Biochemist: The target is a nucleotidyltransferase from Eubacteriales.

Target sequence: MIYTVDEIRAIMSPIAAIHGVKRVSLFGSYARGEATEDSDVDLLIDRGAIRTAFQMGDLYEELSDALAKELDLVTTKGVGRQFRENIMRDEVLLWDSMDGSDRPTSPSAV

Starting minibinder: QYFSWREPVKELKKLKKELKAAKSGKAKAKVKKALKKLSRRIAELDDMNFDTTDEEIDAVEAQ

This is the structural model for those sequences.
Amino acid sequence: MIYTVDEIRAIMSPIAAIHGVKRVSLFGSYARGEATEDSDVDLLIDRGAIRTAFQMGDLYEELSDALAKELDLVTTKGVGRQFRENIMRDEVLLWDSMDGSDRPTSPSAV
Amino acid sequence: QYFSWREPVKELKKLKKELKAAKSGKAKAKVKKALKKLSRRIAELDDMNFDTTDEEIDAVEAQ
Repeated sequence: MIYTVDEIRAIMSPIAAIHGVKRVSLFGSYARGEATEDSDVDLLIDRGAIRTAFQMGDLYEELSDALAKELDLVTTKGVGRQFRENIMRDEVLLWDSMDGSDRPTSPSAV
Repeated sequence: QYFSWREPVKELKKLKKELKAAKSGKAKAKVKKALKKLSRRIAELDDMNFDTTDEEIDAVEAQ
């Protein structure tokens, strides 16, 4: 099975929401359009509300089960500068908890 | 260059399974110590502030 980006987004978005993830991006072969039947799904996340190894493990297992794929799950805290530069070229945003959201406006508007 | 959760999750799953299978208090204590050690190593690699609590470990044991 080789997913489209839209299929991955549809499967992972409700899971990210339930777990309180802030942001999810796709990288690697899926982001580059080079995925094969055996490709992992490579995800960069801003973990948001996730604070423990057990919570990360739950997220990983739920995503891996839903996609029926091995994952490379990487957090924004777990990456170095060179990795960030590499993914900026190919990164595809999948989900953002703040997408179209209302931010608190400045209280000085009156 | 980056820290992937793939291998840590496999190890975490293995240790949770061993905790459930452990039959003595001594065997359980050994696995709980390994879980705490793994969590500390992950926190150092992922720049996370990990607190795997006794409460979380006990919850796995009760499953």

All structures here, and all verdicts on whether an edit helps or harms binding, come from computation rather than measurement.

The first round changes the binder's Ser4 to Asn. What happens?

Structural biologist: Ser4, in the opening loop, hydrogen-bonds to target Asp72. The edit is predicted to strengthen binding. Asn keeps that bond, lies against Asp72 and adds a hydrogen bond to the backbone of target Leu73. Its longer amide probably reaches this strand more easily. This design becomes the reference.

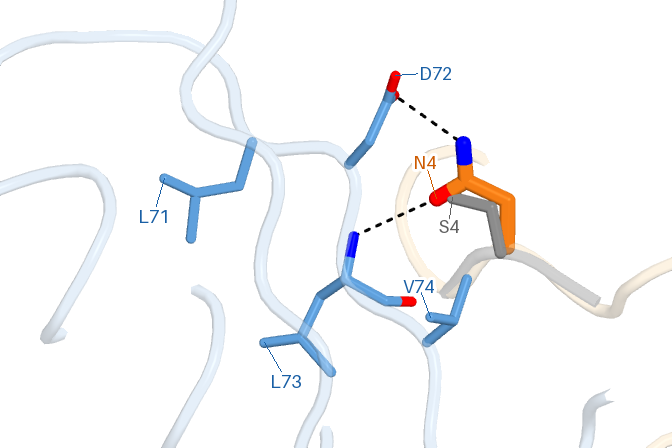
Ser4 to Asn beside target Asp72 and Leu73, with the old side chain gray, the new one orange and target residues blue. Each close-up shows one of several predicted models, with close polar atoms joined by dashes; the text counts only contacts that most of the models share.

Biochemist: What about Asn4 to His with Asn49 to Asp?

Structural biologist: Asn4 holds target Asp72 and Leu73, while Asn49, in a loop, pairs backbones with target Arg51. The combination is computed to be favorable and is carried forward. His4 keeps the Asp72 bond and trades Leu73 for target Val74, while Asp49 has no lasting contact. Either edit could be responsible.

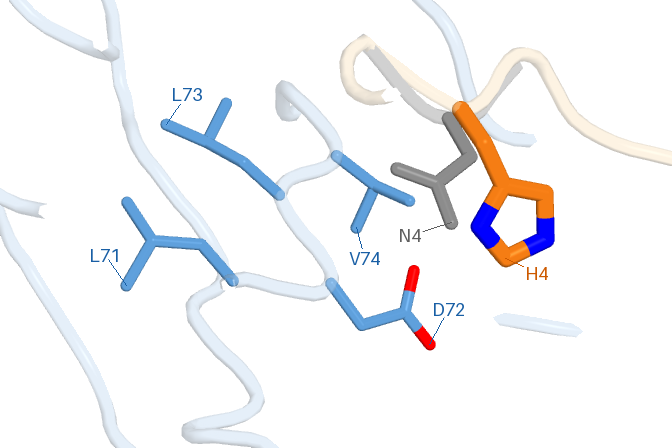
Asn4 to His near target Asp72, Leu73 and Val74.

Biochemist: And Gln1 to Asn, Phe50 to Met and Glu56 to Arg?

Structural biologist: Gln1 grazes target Gly80, and loop residue Phe50 rests on target Arg51. Glu56, in the third helix, hydrogen-bonds to target Thr52 and touches target Phe54. The set is predicted to be very damaging. Met50 loses its contact and Arg56 keeps only Phe54, so a weaker hold around target Arg51 and Thr52 may be the cause.

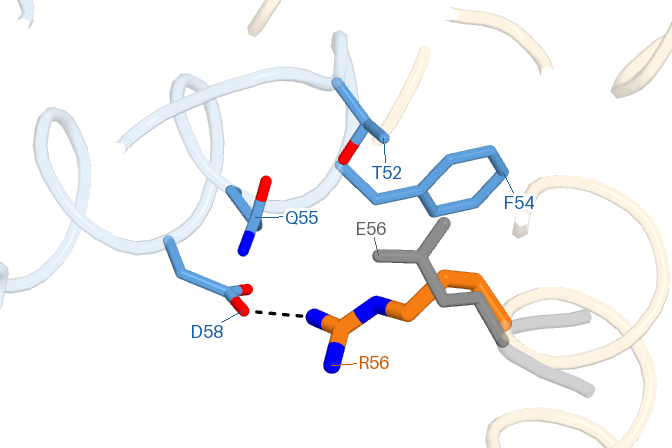
Glu56 to Arg near target Thr52 and Phe54.

Biochemist: How do Arg6 to His and Val9 to Ala fare?

Structural biologist: Both sit in the first helix. Arg6 forms salt bridges with target Asp40 and Glu70 and contacts Tyr60 and Leu71, while Val9 nestles against target Gly57, Tyr60 and Glu61. The pair is predicted to weaken binding. His6 keeps just a hydrogen bond to Glu70, and Ala9 reaches only Tyr60. Lost charge pairing and lost bulk could both matter.

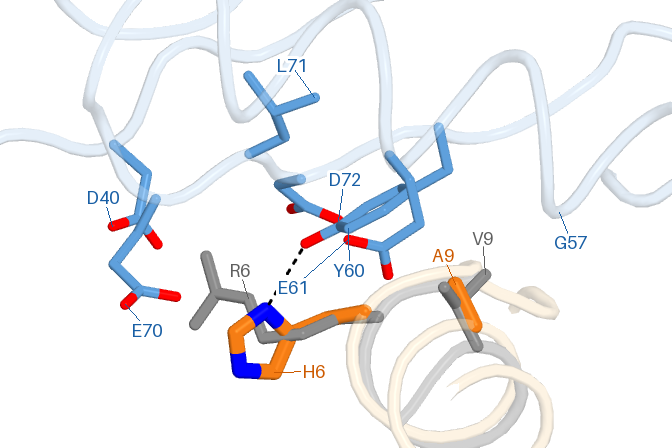
Arg6 to His and Val9 to Ala near target Asp40, Tyr60 and Glu70.

Biochemist: Suppose Trp5 goes to Ala and Arg6 to Tyr?

Structural biologist: Alongside Arg6 and its salt bridges, Trp5 covers target Ala53, Met56, Leu73 and Thr75, and pairs backbones with Leu73. These edits are predicted to diminish binding sharply. Both new residues merely brush the target's strand, having apparently given up a hydrophobic anchor and a charged one together.

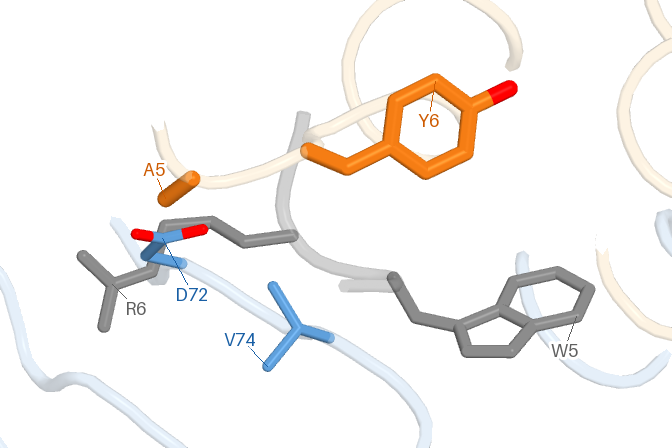
Trp5 to Ala and Arg6 to Tyr near target Asp72 and Val74, with the old binder laid onto the new pose.

Biochemist: What does Thr53 to Met do?

Structural biologist: The binder's Thr53 is a loop residue with no lasting target contact. The edit is computed to be unfavorable. Met makes none either, but the binder's nearby Phe50 and Thr52 lose theirs, which suggests a disturbed loop.

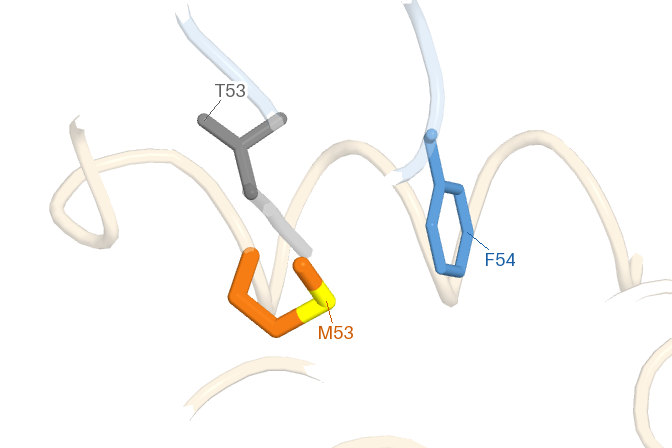
Thr53 to Met near target Phe54.

Biochemist: Next, Arg41 to Glu, Phe50 to Met and Thr52 to Ser?

Structural biologist: Arg41, in the second helix, has no steady partner. Phe50 meets target Arg51, and the binder's Thr52 meets target Phe54. The trio is predicted to be damaging. Met50 again finds no partner, and Ser52, Leu12 and Val60 all lose Phe54. Uncovering that target ring is a plausible cost.

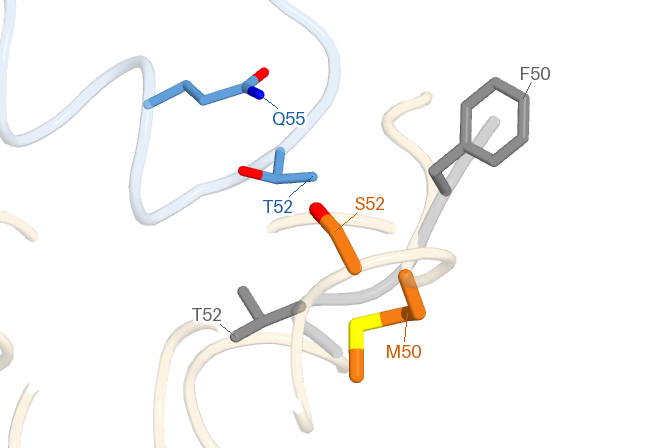
Thr52 to Ser and Phe50 to Met near target Thr52 and Gln55, with the old binder laid onto the new pose.

Biochemist: And Tyr2 to Phe with Trp5 to Met?

Structural biologist: Tyr2 lies across target Val74, Val79 and Phe83, and Trp5 fills its hydrophobic patch. Binding is predicted to weaken. Phe2 loses Val79, while Met5 retains only target Met56 and Leu73, without the backbone bond. A flexible chain probably covers less than the broad indole, though the edits are not separated.

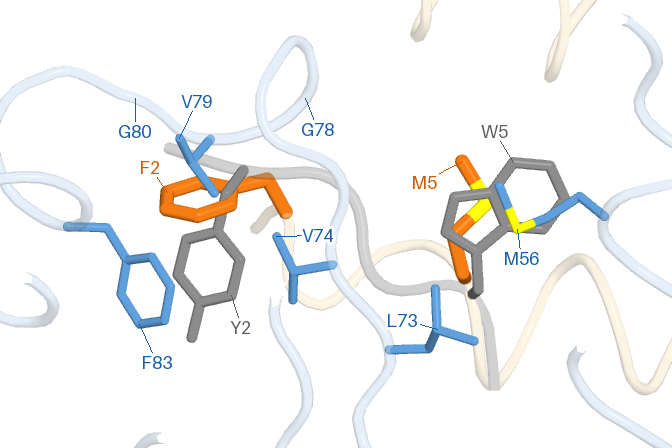
Trp5 to Met and Tyr2 to Phe near target Met56, Leu73, Val74 and Phe83.

Biochemist: How about Lys13 to Gln and Asp51 to Glu?

Structural biologist: Lys13, in the first helix, only skims target Glu61, as loop residue Asp51 does target Thr52. The pair is predicted to be tolerated. Gln13 gains a hydrogen bond to Glu61, but exposed polar contacts compete with water and may add little. The reference stays.

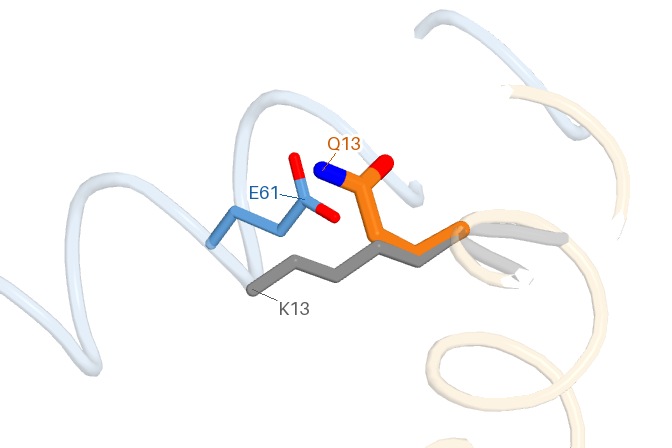
Lys13 to Gln beside target Glu61.

Biochemist: What comes of Tyr2 to Pro and His4 to Asn?

Structural biologist: Tyr2 contacts target Val74, Val79 and Phe83, and His4 contacts target Asp72 and Val74. The change is predicted to be advantageous and gives a new reference. Pro2 keeps all three partners and may stiffen the loop. Asn4 regains the backbone bond to target Leu73, and Arg6 recovers a salt bridge with Asp72. The credit cannot be divided.

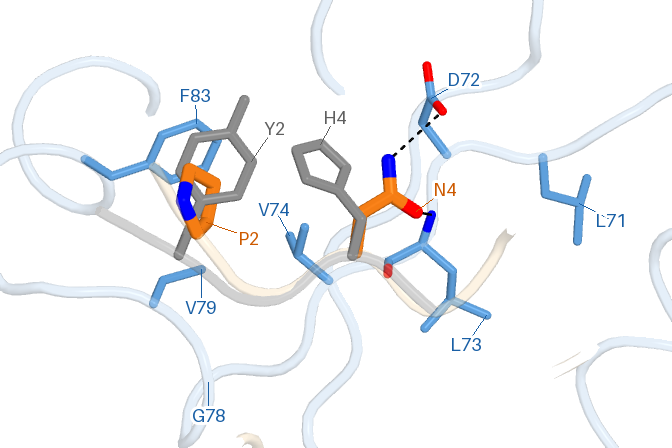
Tyr2 to Pro and His4 to Asn near target Asp72, Leu73, Val74 and Phe83.

Biochemist: What about Lys16 to Arg?

Structural biologist: Lys16, in the first helix, leans on target Phe54 and forms a salt bridge with target Asp58. The edit is computed to be strongly unfavorable. Arg keeps the bridge but here loses Phe54. Its broader tip may fit poorly, though the contacts hardly explain so large an effect.

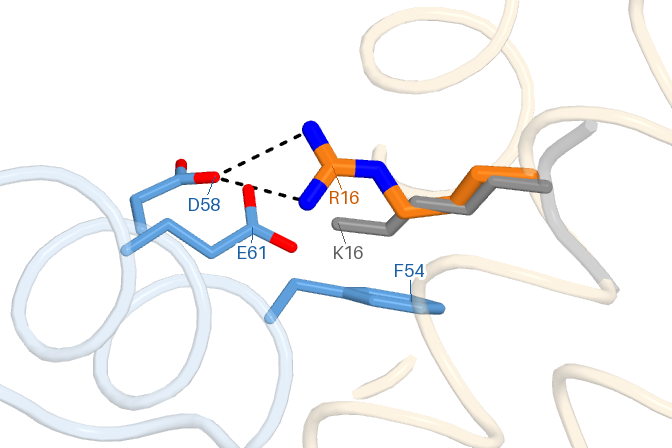
Lys16 to Arg near target Phe54 and Asp58.

Biochemist: And Val9 to Ala together with Lys16 to Arg?

Structural biologist: Val9 touches target Gly57, Tyr60 and Glu61, and Lys16 spans target Phe54 and Asp58. This is predicted to diminish binding. Ala9 again reaches only Tyr60. Arg16 keeps both partners this time, so losing Phe54 is not an inevitable result of arginine.

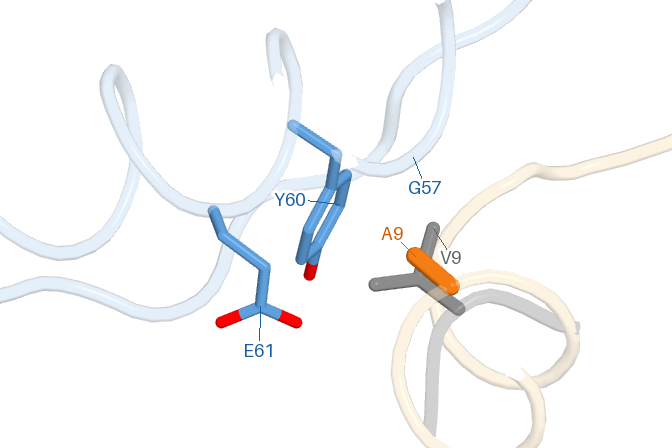
Val9 to Ala near target Gly57, Tyr60 and Glu61.

Biochemist: How does Gly25 to Pro fare?

Structural biologist: Gly25 sits in the second helix, away from the target. Binding is predicted to be essentially unchanged, and the edit is not kept. Proline makes no contact either, and the fold seems to accommodate it.

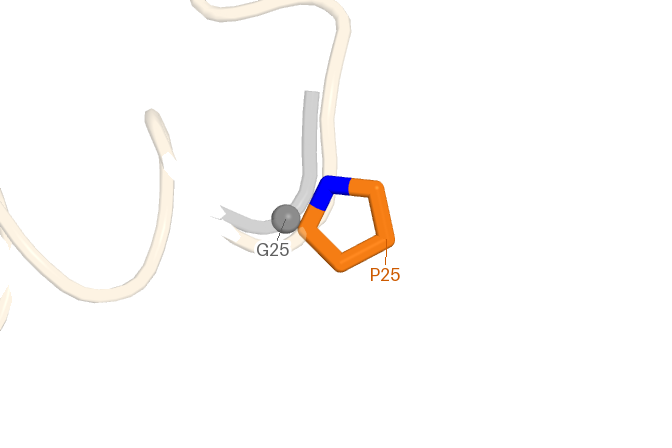
Gly25 to Pro, with no target residue close enough to draw.

Biochemist: And Leu12 to Lys?

Structural biologist: Leu12, in the first helix, presses against target Phe54. The edit is predicted to be damaging. Lys12 still touches the ring and forms a salt bridge with target Asp58, but Lys16 loses both of those partners. The new charge seems to displace an existing one while sacrificing a good hydrophobic side chain.

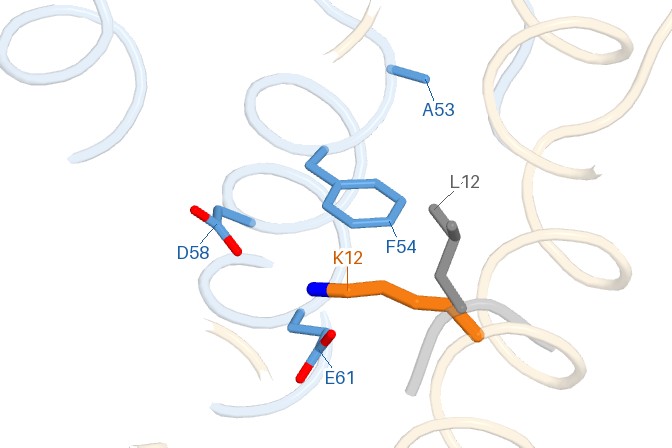
Leu12 to Lys near target Phe54 and Asp58.

Biochemist: What of Trp5 to Gln, Thr52 to Phe and Val60 to Tyr?

Structural biologist: Trp5 covers target Ala53, Met56 and Leu73. The binder's Thr52 and third-helix Val60 both touch target Phe54, with Thr52 also bonding to its backbone. The set is predicted to weaken binding severely. No reliable arrangement of the complex emerges, so removal of the anchor and crowding at Phe54 are only guesses.

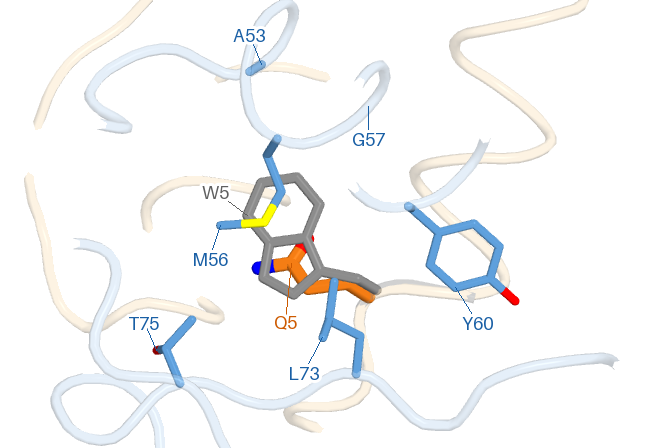
Trp5 to Gln with target Ala53, Met56 and Leu73.

Biochemist: Now Lys16 to Arg with Thr53 to Met?

Structural biologist: Lys16 engages target Phe54 and Asp58, while Thr53 has no steady partner. The result is computed to be highly unfavorable. Arg16 keeps its contacts and Met53 reaches target Thr52 and Ala53, but neighboring loop contacts disappear. Each edit is also predicted to hurt alone.

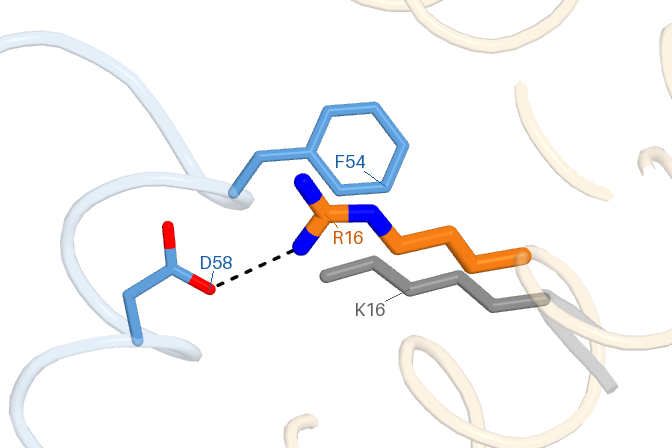
Lys16 to Arg beside target Phe54 and Asp58.

Biochemist: What about Lys13 to Arg, Leu35 to Tyr and Phe50 to Tyr?

Structural biologist: Lys13 touches target Glu61, second-helix Leu35 touches target Phe54, and Phe50 touches target Arg51. Together the edits are predicted to boost binding, and they enter the reference. Arg13 forms a salt bridge with Glu61. Tyr35 lies against target Ala53 and Phe54 and hydrogen-bonds to their backbone, while Tyr50 shifts to target Arg47, Thr52 and Met56. Tyrosine's ring and hydroxyl may suit this partly polar surface, but no edit is isolated.

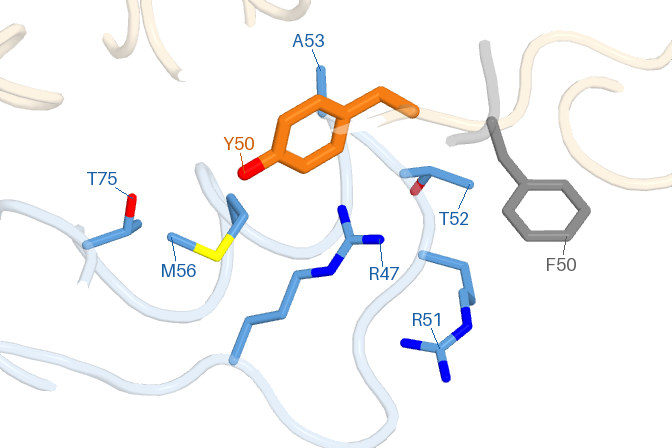
Phe50 to Tyr near target Arg47, Thr52 and Met56.

Biochemist: And Lys16 to Arg with Thr53 to Met on this reference?

Structural biologist: Lys16 still meets target Phe54 and Asp58, and Thr53 remains free. Binding is predicted to diminish greatly. Arg16 holds both partners and Met53 touches target Ala53, but Tyr35 loses its bond to the Phe54 backbone, perhaps through crowding.

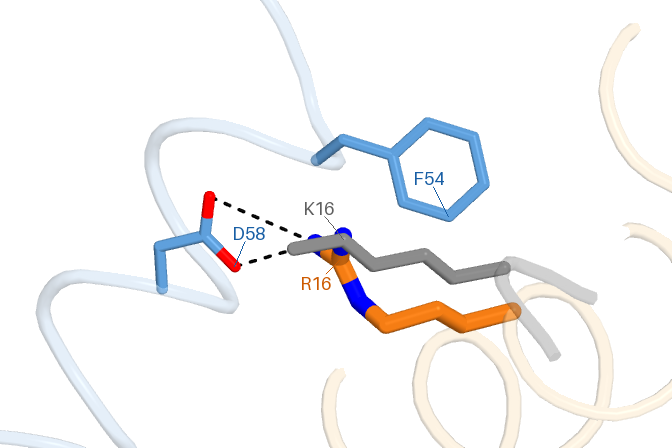
Lys16 to Arg with target Phe54 and Asp58.

Biochemist: What if those two edits come with Asp51 to Glu?

Structural biologist: Lys16 and Thr53 start as before, and Asp51 pairs backbones with target Arg51. This too is predicted to be very damaging. Glu51 keeps that bond and adds contact with Arg51, Arg16 keeps its partners, and Met53 has none. The contacts do not explain the drop.

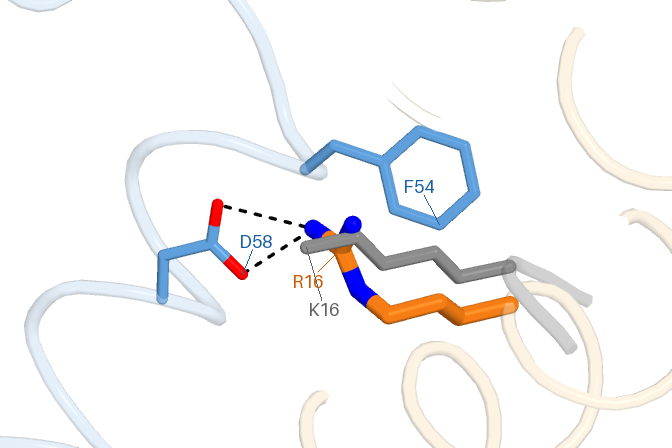
Lys16 to Arg next to target Phe54 and Asp58.

Biochemist: Which design comes out best overall?

Structural biologist: The one from round seventeen, carrying Pro2, Asn4, Arg13, Tyr35, Asp49 and Tyr50. It is predicted to bind far more strongly than the start, with a confidently modelled interface.

Final design: QPFNWREPVKELRKLKKELKAAKSGKAKAKVKKAYKKLSRRIAELDDMDYDTTDEEIDAVEAQ

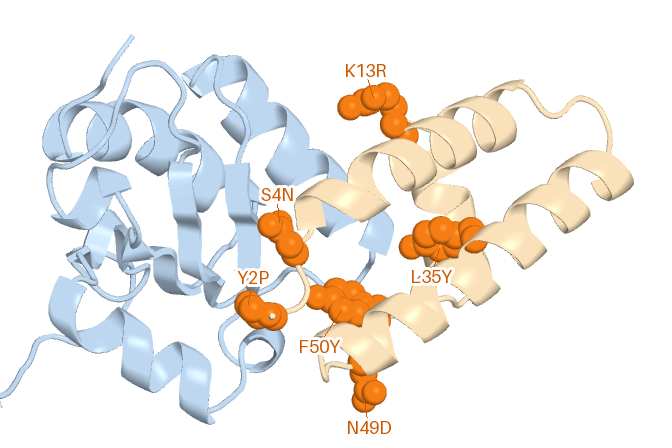
The final complex, with the target pale blue, the binder pale orange and side chains that differ from the start as orange spheres.

Biochemist: So what does this target want from a binder?

Structural biologist: The predictions favor a hydrophobic center edged with specific polar contacts. The binder's Trp5 covers target Ala53, Met56 and Leu73, with Val9 filling in against target Tyr60. Leu12, Tyr35 and Val60 surround target Phe54. Along the target's strand, they favor Pro2 against Val74 and Phe83, and a hydrogen-bonding side chain such as Asn4 at Asp72. The target's acidic residues suit positive partners: Arg6 for Asp40 and Asp72, Arg13 for Glu61 and specifically Lys16 for Asp58. An aromatic residue at binder position 50 is also favored, although many of these preferences rest on combined edits.

They argue against arginine at binder position 16, lysine at 12 and methionine at 53, and against combinations that shrink Trp5 or Val9, replace Arg6 or put methionine at 50. An added contact is no sure gain, especially when it displaces an existing one.